# Side-chain replacements in a minibinder for an Actinomyces protein

The starting design is an 82-residue minibinder that lays two helices against its target, a carboxymuconolactone decarboxylase family protein from Actinomyces.

Target: MTSINLFTQHSGSLSSLKALTSQVDTAFQAAGLSERLAELINVRVSQINGCAFCLRTHVEAALKAGEQPERLTVLAAWWETQYFDAQERAALGLAEQVTRLGVPEDRSWDDGSLTSEQVGAVVWAATVIGAWNRVVLSSHPKVGPQA

Starting design: QPASLNPKELAEEIEKLKKREQKVYEKYDKKFDDFMEEAKKDPDVTDEEIFAAFQEYIEGERIFKRIRRELLKLEQKLKELQ

Helix 2 supplies most of the interface. Its F51 and F54 rest against target F7, F53 and neighboring residues, while farther along K65 pairs with target D25 and R69 reaches target Q29 and E35. From helix 1, M36 meets target F7 and T8, and D33 forms a salt bridge with target K18.

All structures and binding effects here are computed, and none comes from an experiment. Each trial makes replacements in the binder and is compared with the incumbent, the best design up to that point.

## Trial 1

What happens with F54->H and Q55->N?

Result: Predicted affinity falls sharply. F54 had nestled among target F7, F53 and W132, with Q55 also against target F53. The variant cannot be placed reliably, so its contacts are unknown. A more polar histidine may suit this aromatic patch poorly, though the shortened side chain at 55 could contribute.

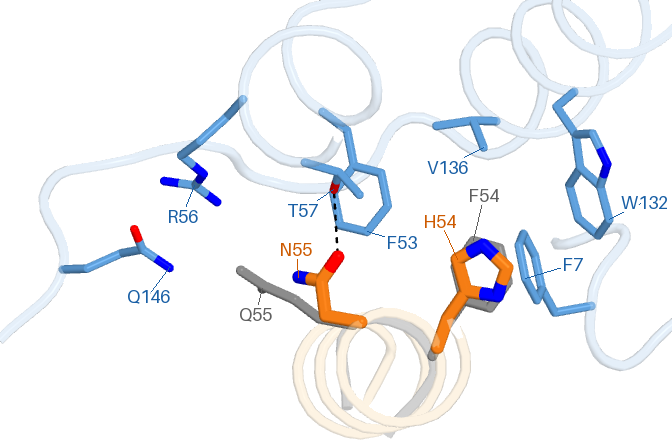
F54->H and Q55->N near target F7, F53 and W132, with old side chains in gray, new ones in orange and target residues in blue. Each close-up shows one of several predicted models, with close polar atoms joined by dashes; some don't hold up in repeat predictions, and the text doesn't count them.

## Trial 2

How does the design respond to R68->P and L72->K?

Result: The pair is expected to reduce affinity. R68 had grazed target T26 and Q29, and L72 target Q29 and A30; both new residues only brush Q29. Binder K65 gains contact with target E35. These small changes explain little, but proline lacks a backbone NH and may disturb helix 2.

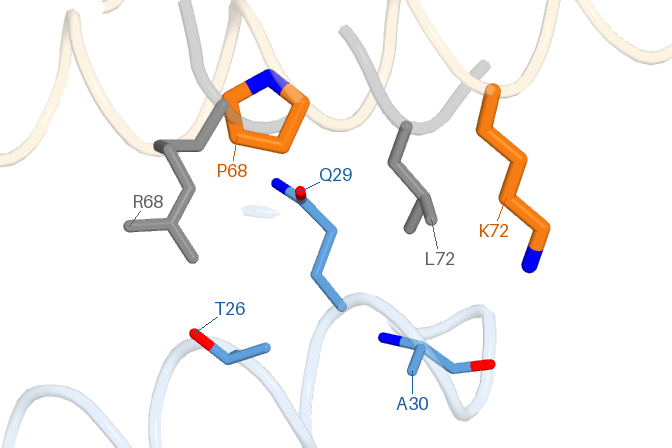
R68->P and L72->K beside target T26, Q29 and A30.

## Trial 3

What follows from D33->N and L72->I?

Result: Predicted affinity is essentially unchanged, and the incumbent stays. Neutral N33 trades the salt bridge to target K18 for a hydrogen bond, while I72 sits more firmly against target Q29 than leucine did. Both replacements may be mild, or their effects may cancel.

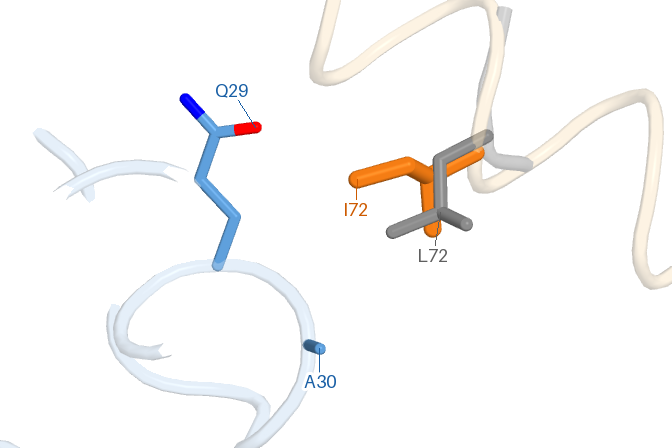
L72->I beside target Q29 and A30.

## Trial 4

What do F51->M and R66->G do?

Result: Together they are predicted to be harmless, though no improvement. M51 keeps the ring's contacts with target F7, F53 and P141 but loses V136 and S139. Glycine gives up R66's faint touch on target E35, which now forms a salt bridge with binder K65. Long, flexible methionine seems able to cover enough of the hydrophobic surface.

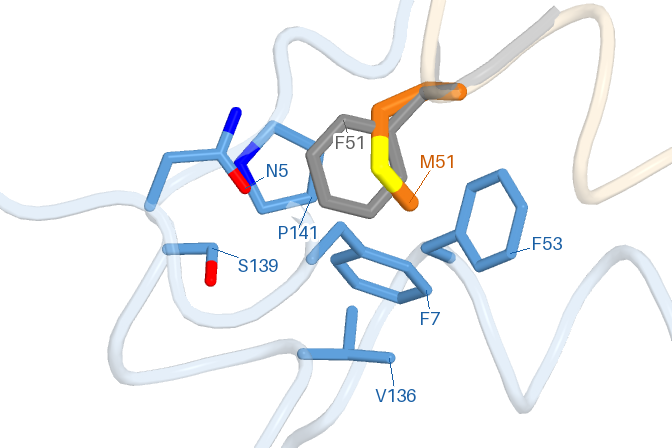
F51->M among target F7, F53, V136, S139 and P141.

## Trial 5

How do M36->Y and F51->T fare?

Result: They are predicted to destabilize the complex greatly. T51 retains only target F53 from phenylalanine's broad footprint. Y36 stays against target F7, hydrogen-bonds to its backbone and exchanges T8 for L14, while binder L72 settles against target A30. Small, polar threonine probably leaves hydrophobic surface uncovered, although the bulkier residue at 36 may share the cost.

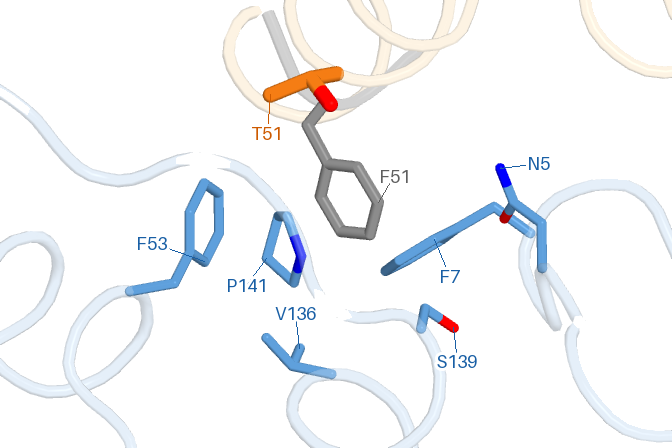
F51->T among target F7, F53, V136, S139 and P141.

## Trial 6

What is the effect of F54->N and Q55->T?

Result: A steep drop in affinity is predicted. As in trial 1, no trustworthy placement emerges once F54's contacts with target F7, F53 and W132 and Q55's with F53 are disturbed. Asparagine offers little nonpolar surface to these rings, and threonine is a weak helix former, so either could matter.

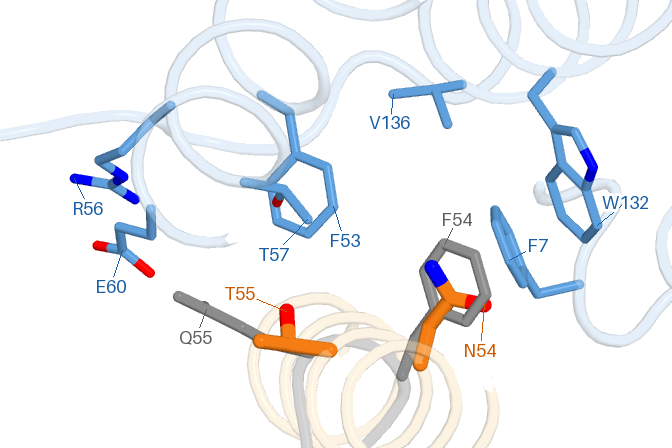
F54->N and Q55->T near target F7, F53, R56 and W132.

## Trial 7

What comes of E48->R and Q55->E?

Result: Predicted affinity holds level, so neither is kept. R48 loses the glutamate's packing and salt bridge with target K142, unsurprisingly for a like charge. E55 remains against target F53 and adds a salt bridge to target R56. One ion pair may be compensating for the other.

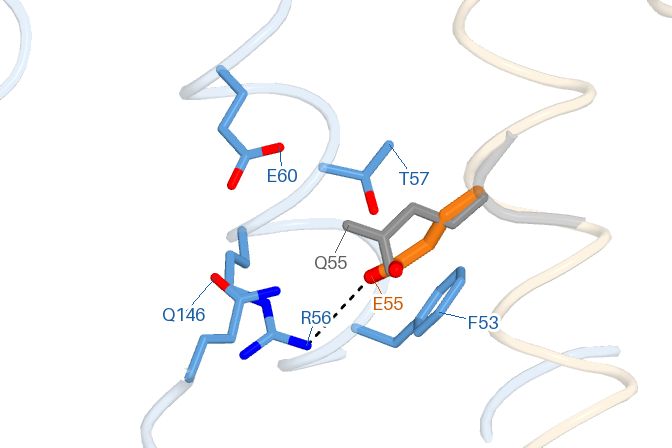
Q55->E beside target F53 and R56.

## Trial 8

What happens with F51->L and I58->R?

Result: Predicted affinity decreases markedly. L51 contacts target F7, F53 and P141, just as the tolerated methionine did. Where I58 rested on target T57, arginine only skims T21, T57, H58 and W132. Binder Q55 gains a hydrogen bond to target E60, but binder E48 loses its bridge to K142. An unpartnered charge at 58 is a plausible cause, though leucine's shape may also count.

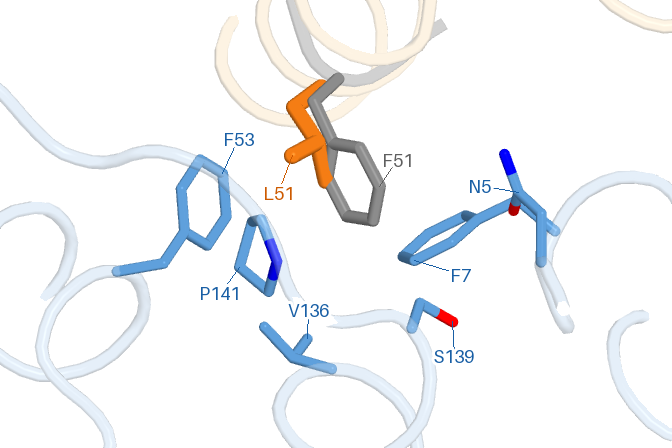
F51->L among target F7, F53, V136, S139 and P141.

## Trial 9

How does the design respond to D47->E and F54->H?

Result: This combination is predicted to be very harmful. D47 had hydrogen-bonded to target N5, and F54 had met target F7, F53 and W132; the variant's position is too uncertain to read new contacts. Histidine has now accompanied a large loss with different partners, which points toward position 54 without isolating it.

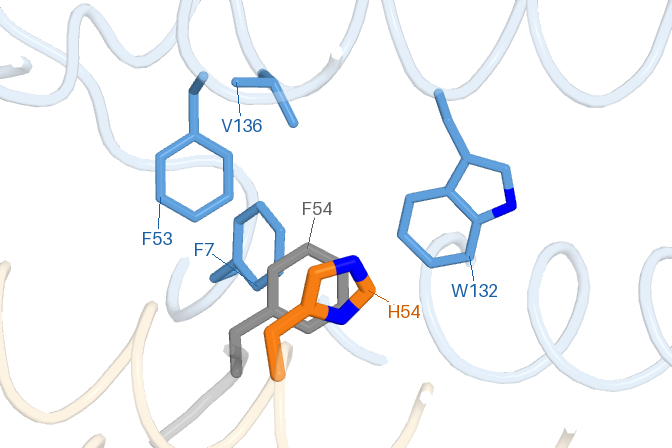
F54->H near target F7, F53, W132 and V136.

## Trial 10

What do I58->L and F64->W do?

Result: Predicted affinity rises, and the variant becomes the incumbent. L58 lies against target T57, as isoleucine did. Binder F64 had no persistent contact, whereas the larger tryptophan lightly touches target S22 and T26. Binder F51 loses target V136. The contacts hardly explain the gain; leucine's greater helix preference or tryptophan's reach might contribute.

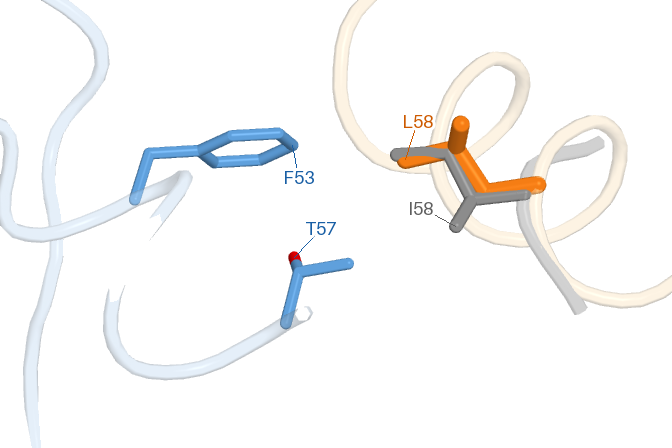
I58->L beside target F53 and T57.

## Trial 11

What follows from Q55->E and E61->Y?

Result: The pair is expected to enhance affinity, and both replacements are carried forward. Q55 had only skimmed target F53, R56 and Q146; E55 presses against F53 and forms a salt bridge with R56. E61 had no lasting partner, but Y61 lies against target T21 and D25, hydrogen-bonding to the T21 backbone and to D25. Tyrosine offers both packing surface and a hydroxyl, and it removes a negative charge near an aspartate. Either replacement could be helping.

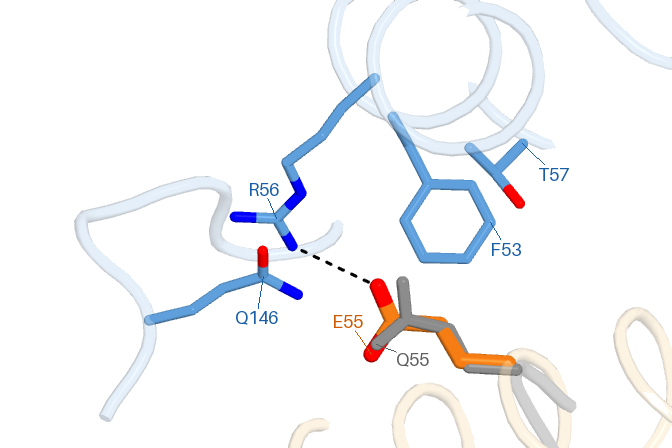
Q55->E beside target F53, R56 and Q146.

## Trial 12

How do F54->K and L58->F fare?

Result: Predicted affinity falls a long way. K54 keeps only target F7, while F58 leaves target T57 for F7, F53 and W132, the former partners of F54. The binder shifts: its F51 reaches target V143, its D47 loses N5 and its I50 loses F7. Supplying a ring one helical turn away apparently cannot make up for lysine at 54.

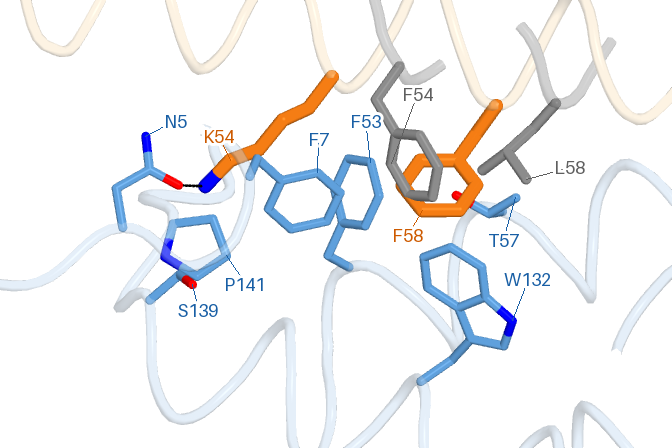
F54->K and L58->F near target F7, F53, T57 and W132.

## Trial 13

What is the effect of M36->W and E55->W?

Result: They are expected to reduce affinity substantially. W36 trades target T8 for S11 and L14, staying against F7 and hydrogen-bonding to its backbone, while binder F32 loses that same residue. W55 spreads over target F53, R56 and T57 but cannot keep the salt bridge. The lost charge pair or crowding by the large rings may outweigh the added contact.

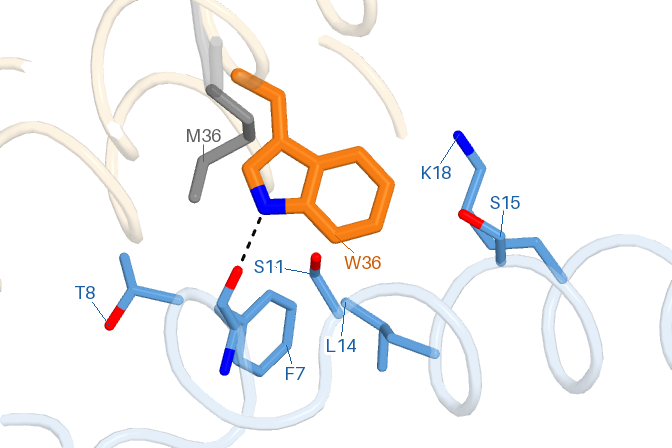
M36->W near target F7, T8, S11 and L14.

## Trial 14

What comes of Y61->N and W64->Y?

Result: Predicted affinity decreases. N61 loses tyrosine's packing and hydrogen bonds with target T21 and D25, and Y64 loses tryptophan's light touch on target S22 and T26. Binder E48 regains its bridge to target K142, apparently without making up the difference. Both new side chains may simply be too short.

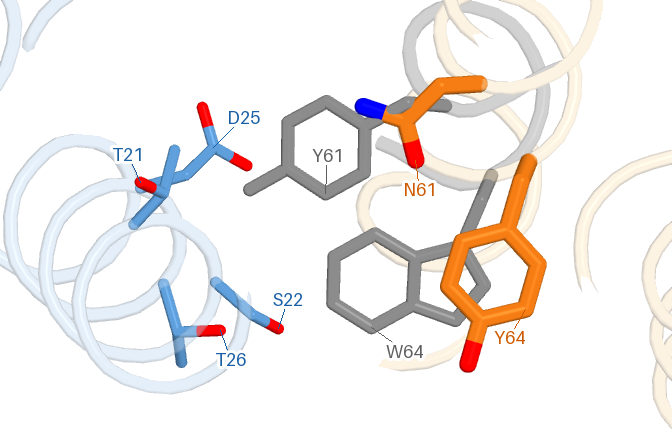
Y61->N and W64->Y near target T21, S22, D25 and T26.

## Trial 15

What happens with F54->M and K65->L?

Result: These replacements are predicted to destabilize the complex. M54 retains target F7 but loses F53 and W132. L65 keeps the packing against target D25 and a backbone-mediated hydrogen bond with Q29, yet forfeits lysine's salt bridges to D25 and E39. Binder F32 moves from target F7 to L14 and K18. Reduced aromatic contact and lost charge pairing are both plausible costs.

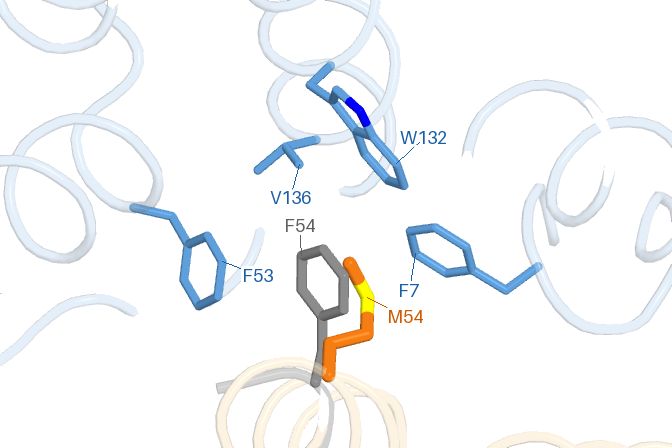
F54->M near target F7, F53, W132 and V136.

## Trial 16

How does the design respond to R68->N and Q76->R?

Result: Predicted affinity increases, making this the incumbent. R68 had merely grazed target Q29, whereas compact N68 hydrogen-bonds to T26 and Q29. Q76 had no regular partner, but the longer arginine hydrogen-bonds to the target A30 backbone. Binder E48 pairs with target K142 and binder L72 meets T26, although binder K65 loses its bridge to D25. Better-matched polar contacts may explain the gain, but neither replacement can be credited alone.

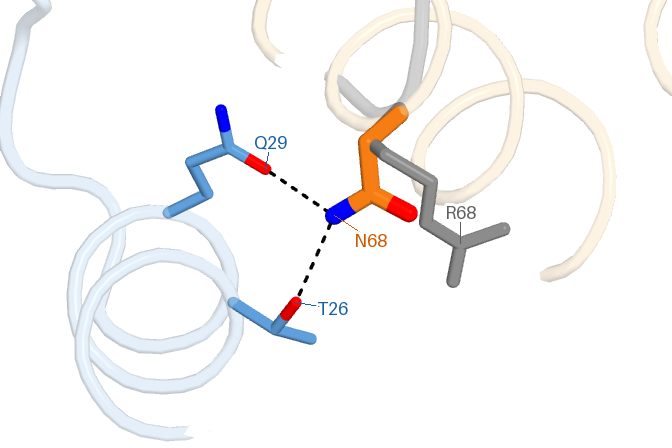
R68->N beside target T26 and Q29.

## Trial 17

What do Y61->R and R66->K do?

Result: Predicted affinity scarcely moves, and the incumbent stands. R61 gives up target T21 but still packs against and hydrogen-bonds to S22, and it forms a salt bridge with D25. K66 loses arginine's pairing with target E35 and its hydrogen bond to the target K64 backbone. Binder K65 takes over E35 and binder L58 gains target T57, perhaps offsetting the losses.

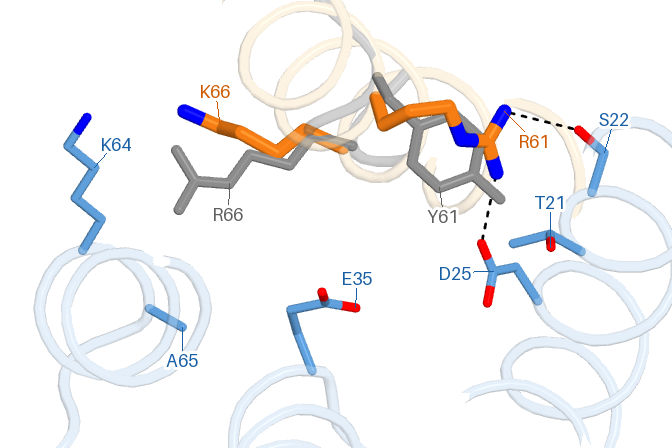
Y61->R and R66->K near target T21, S22, D25, E35 and K64.

## Trial 18

What follows from R66->K and R76->K?

Result: The pair is predicted to be harmless, and it is not adopted. Neither lysine holds a lasting contact, so R66's links to target E35 and K64 and R76's to A30 disappear. Binder K65 again pairs with E35, and binder R69 hydrogen-bonds to the target S34 backbone. Neighboring basic residues seem able to compensate along this stretch.

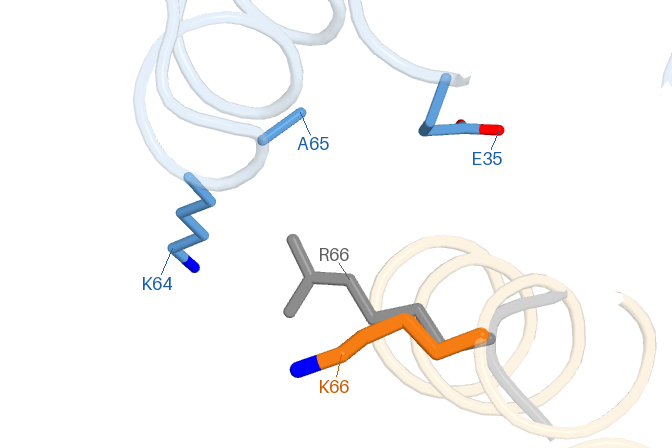
R66->K near target E35, K64 and A65.

## The final design

The best design overall comes from trial 16 and carries Q55->E, I58->L, E61->Y, F64->W, R68->N and Q76->R. Its predicted affinity is far higher than the starting design's, and its interface is modelled with confidence.

Final design: QPASLNPKELAEEIEKLKKREQKVYEKYDKKFDDFMEEAKKDPDVTDEEIFAAFEEYLEGYRIWKRINRELLKLERKLKELQ

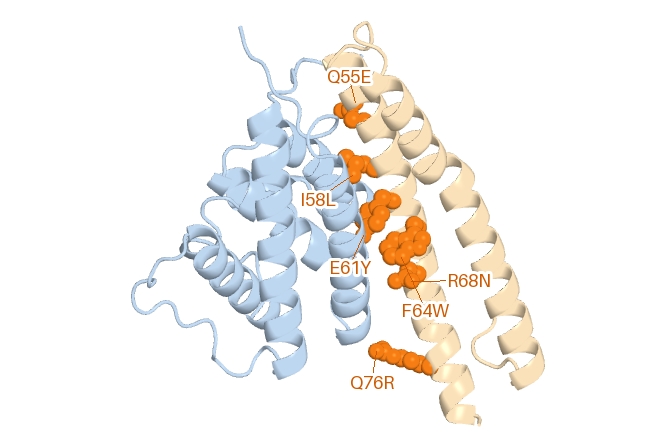
The whole final complex, with the target in pale blue, the binder in pale orange and side chains that differ from the start as orange spheres.

## What this target wants

The predictions favor a hydrophobic core against target F7, F53, W132 and P141. Since replacements came in pairs, individual preferences are inferences. Phenylalanine at binder position 54 has the strongest support, as every variant lacking it lost predicted affinity. Position 51 appears to need a long or large nonpolar side chain, phenylalanine or methionine, while leucine or isoleucine suits 58 and methionine suits 36.

Around this core, the predictions favor complementary polar groups. Binder glutamates at 48 and 55 meet target K142 and R56. Position 61 accepts a long side chain, tyrosine or arginine, that reaches target S22 and D25, with tryptophan nearby at 64. Lysine at 65 serves the acidic surface around target D25, E35 and E39, and asparagine at 68 fits T26 and Q29. The arginines at binder positions 66 and 76 seem replaceable.

The choices to avoid, each seen only in pairs with lower predicted affinity, are polar or charged residues at 54, threonine or leucine at 51, arginine or phenylalanine at 58, bulky rings at 36 or 55, a short side chain at 61, loss of the charge at 65, and proline within helix 2.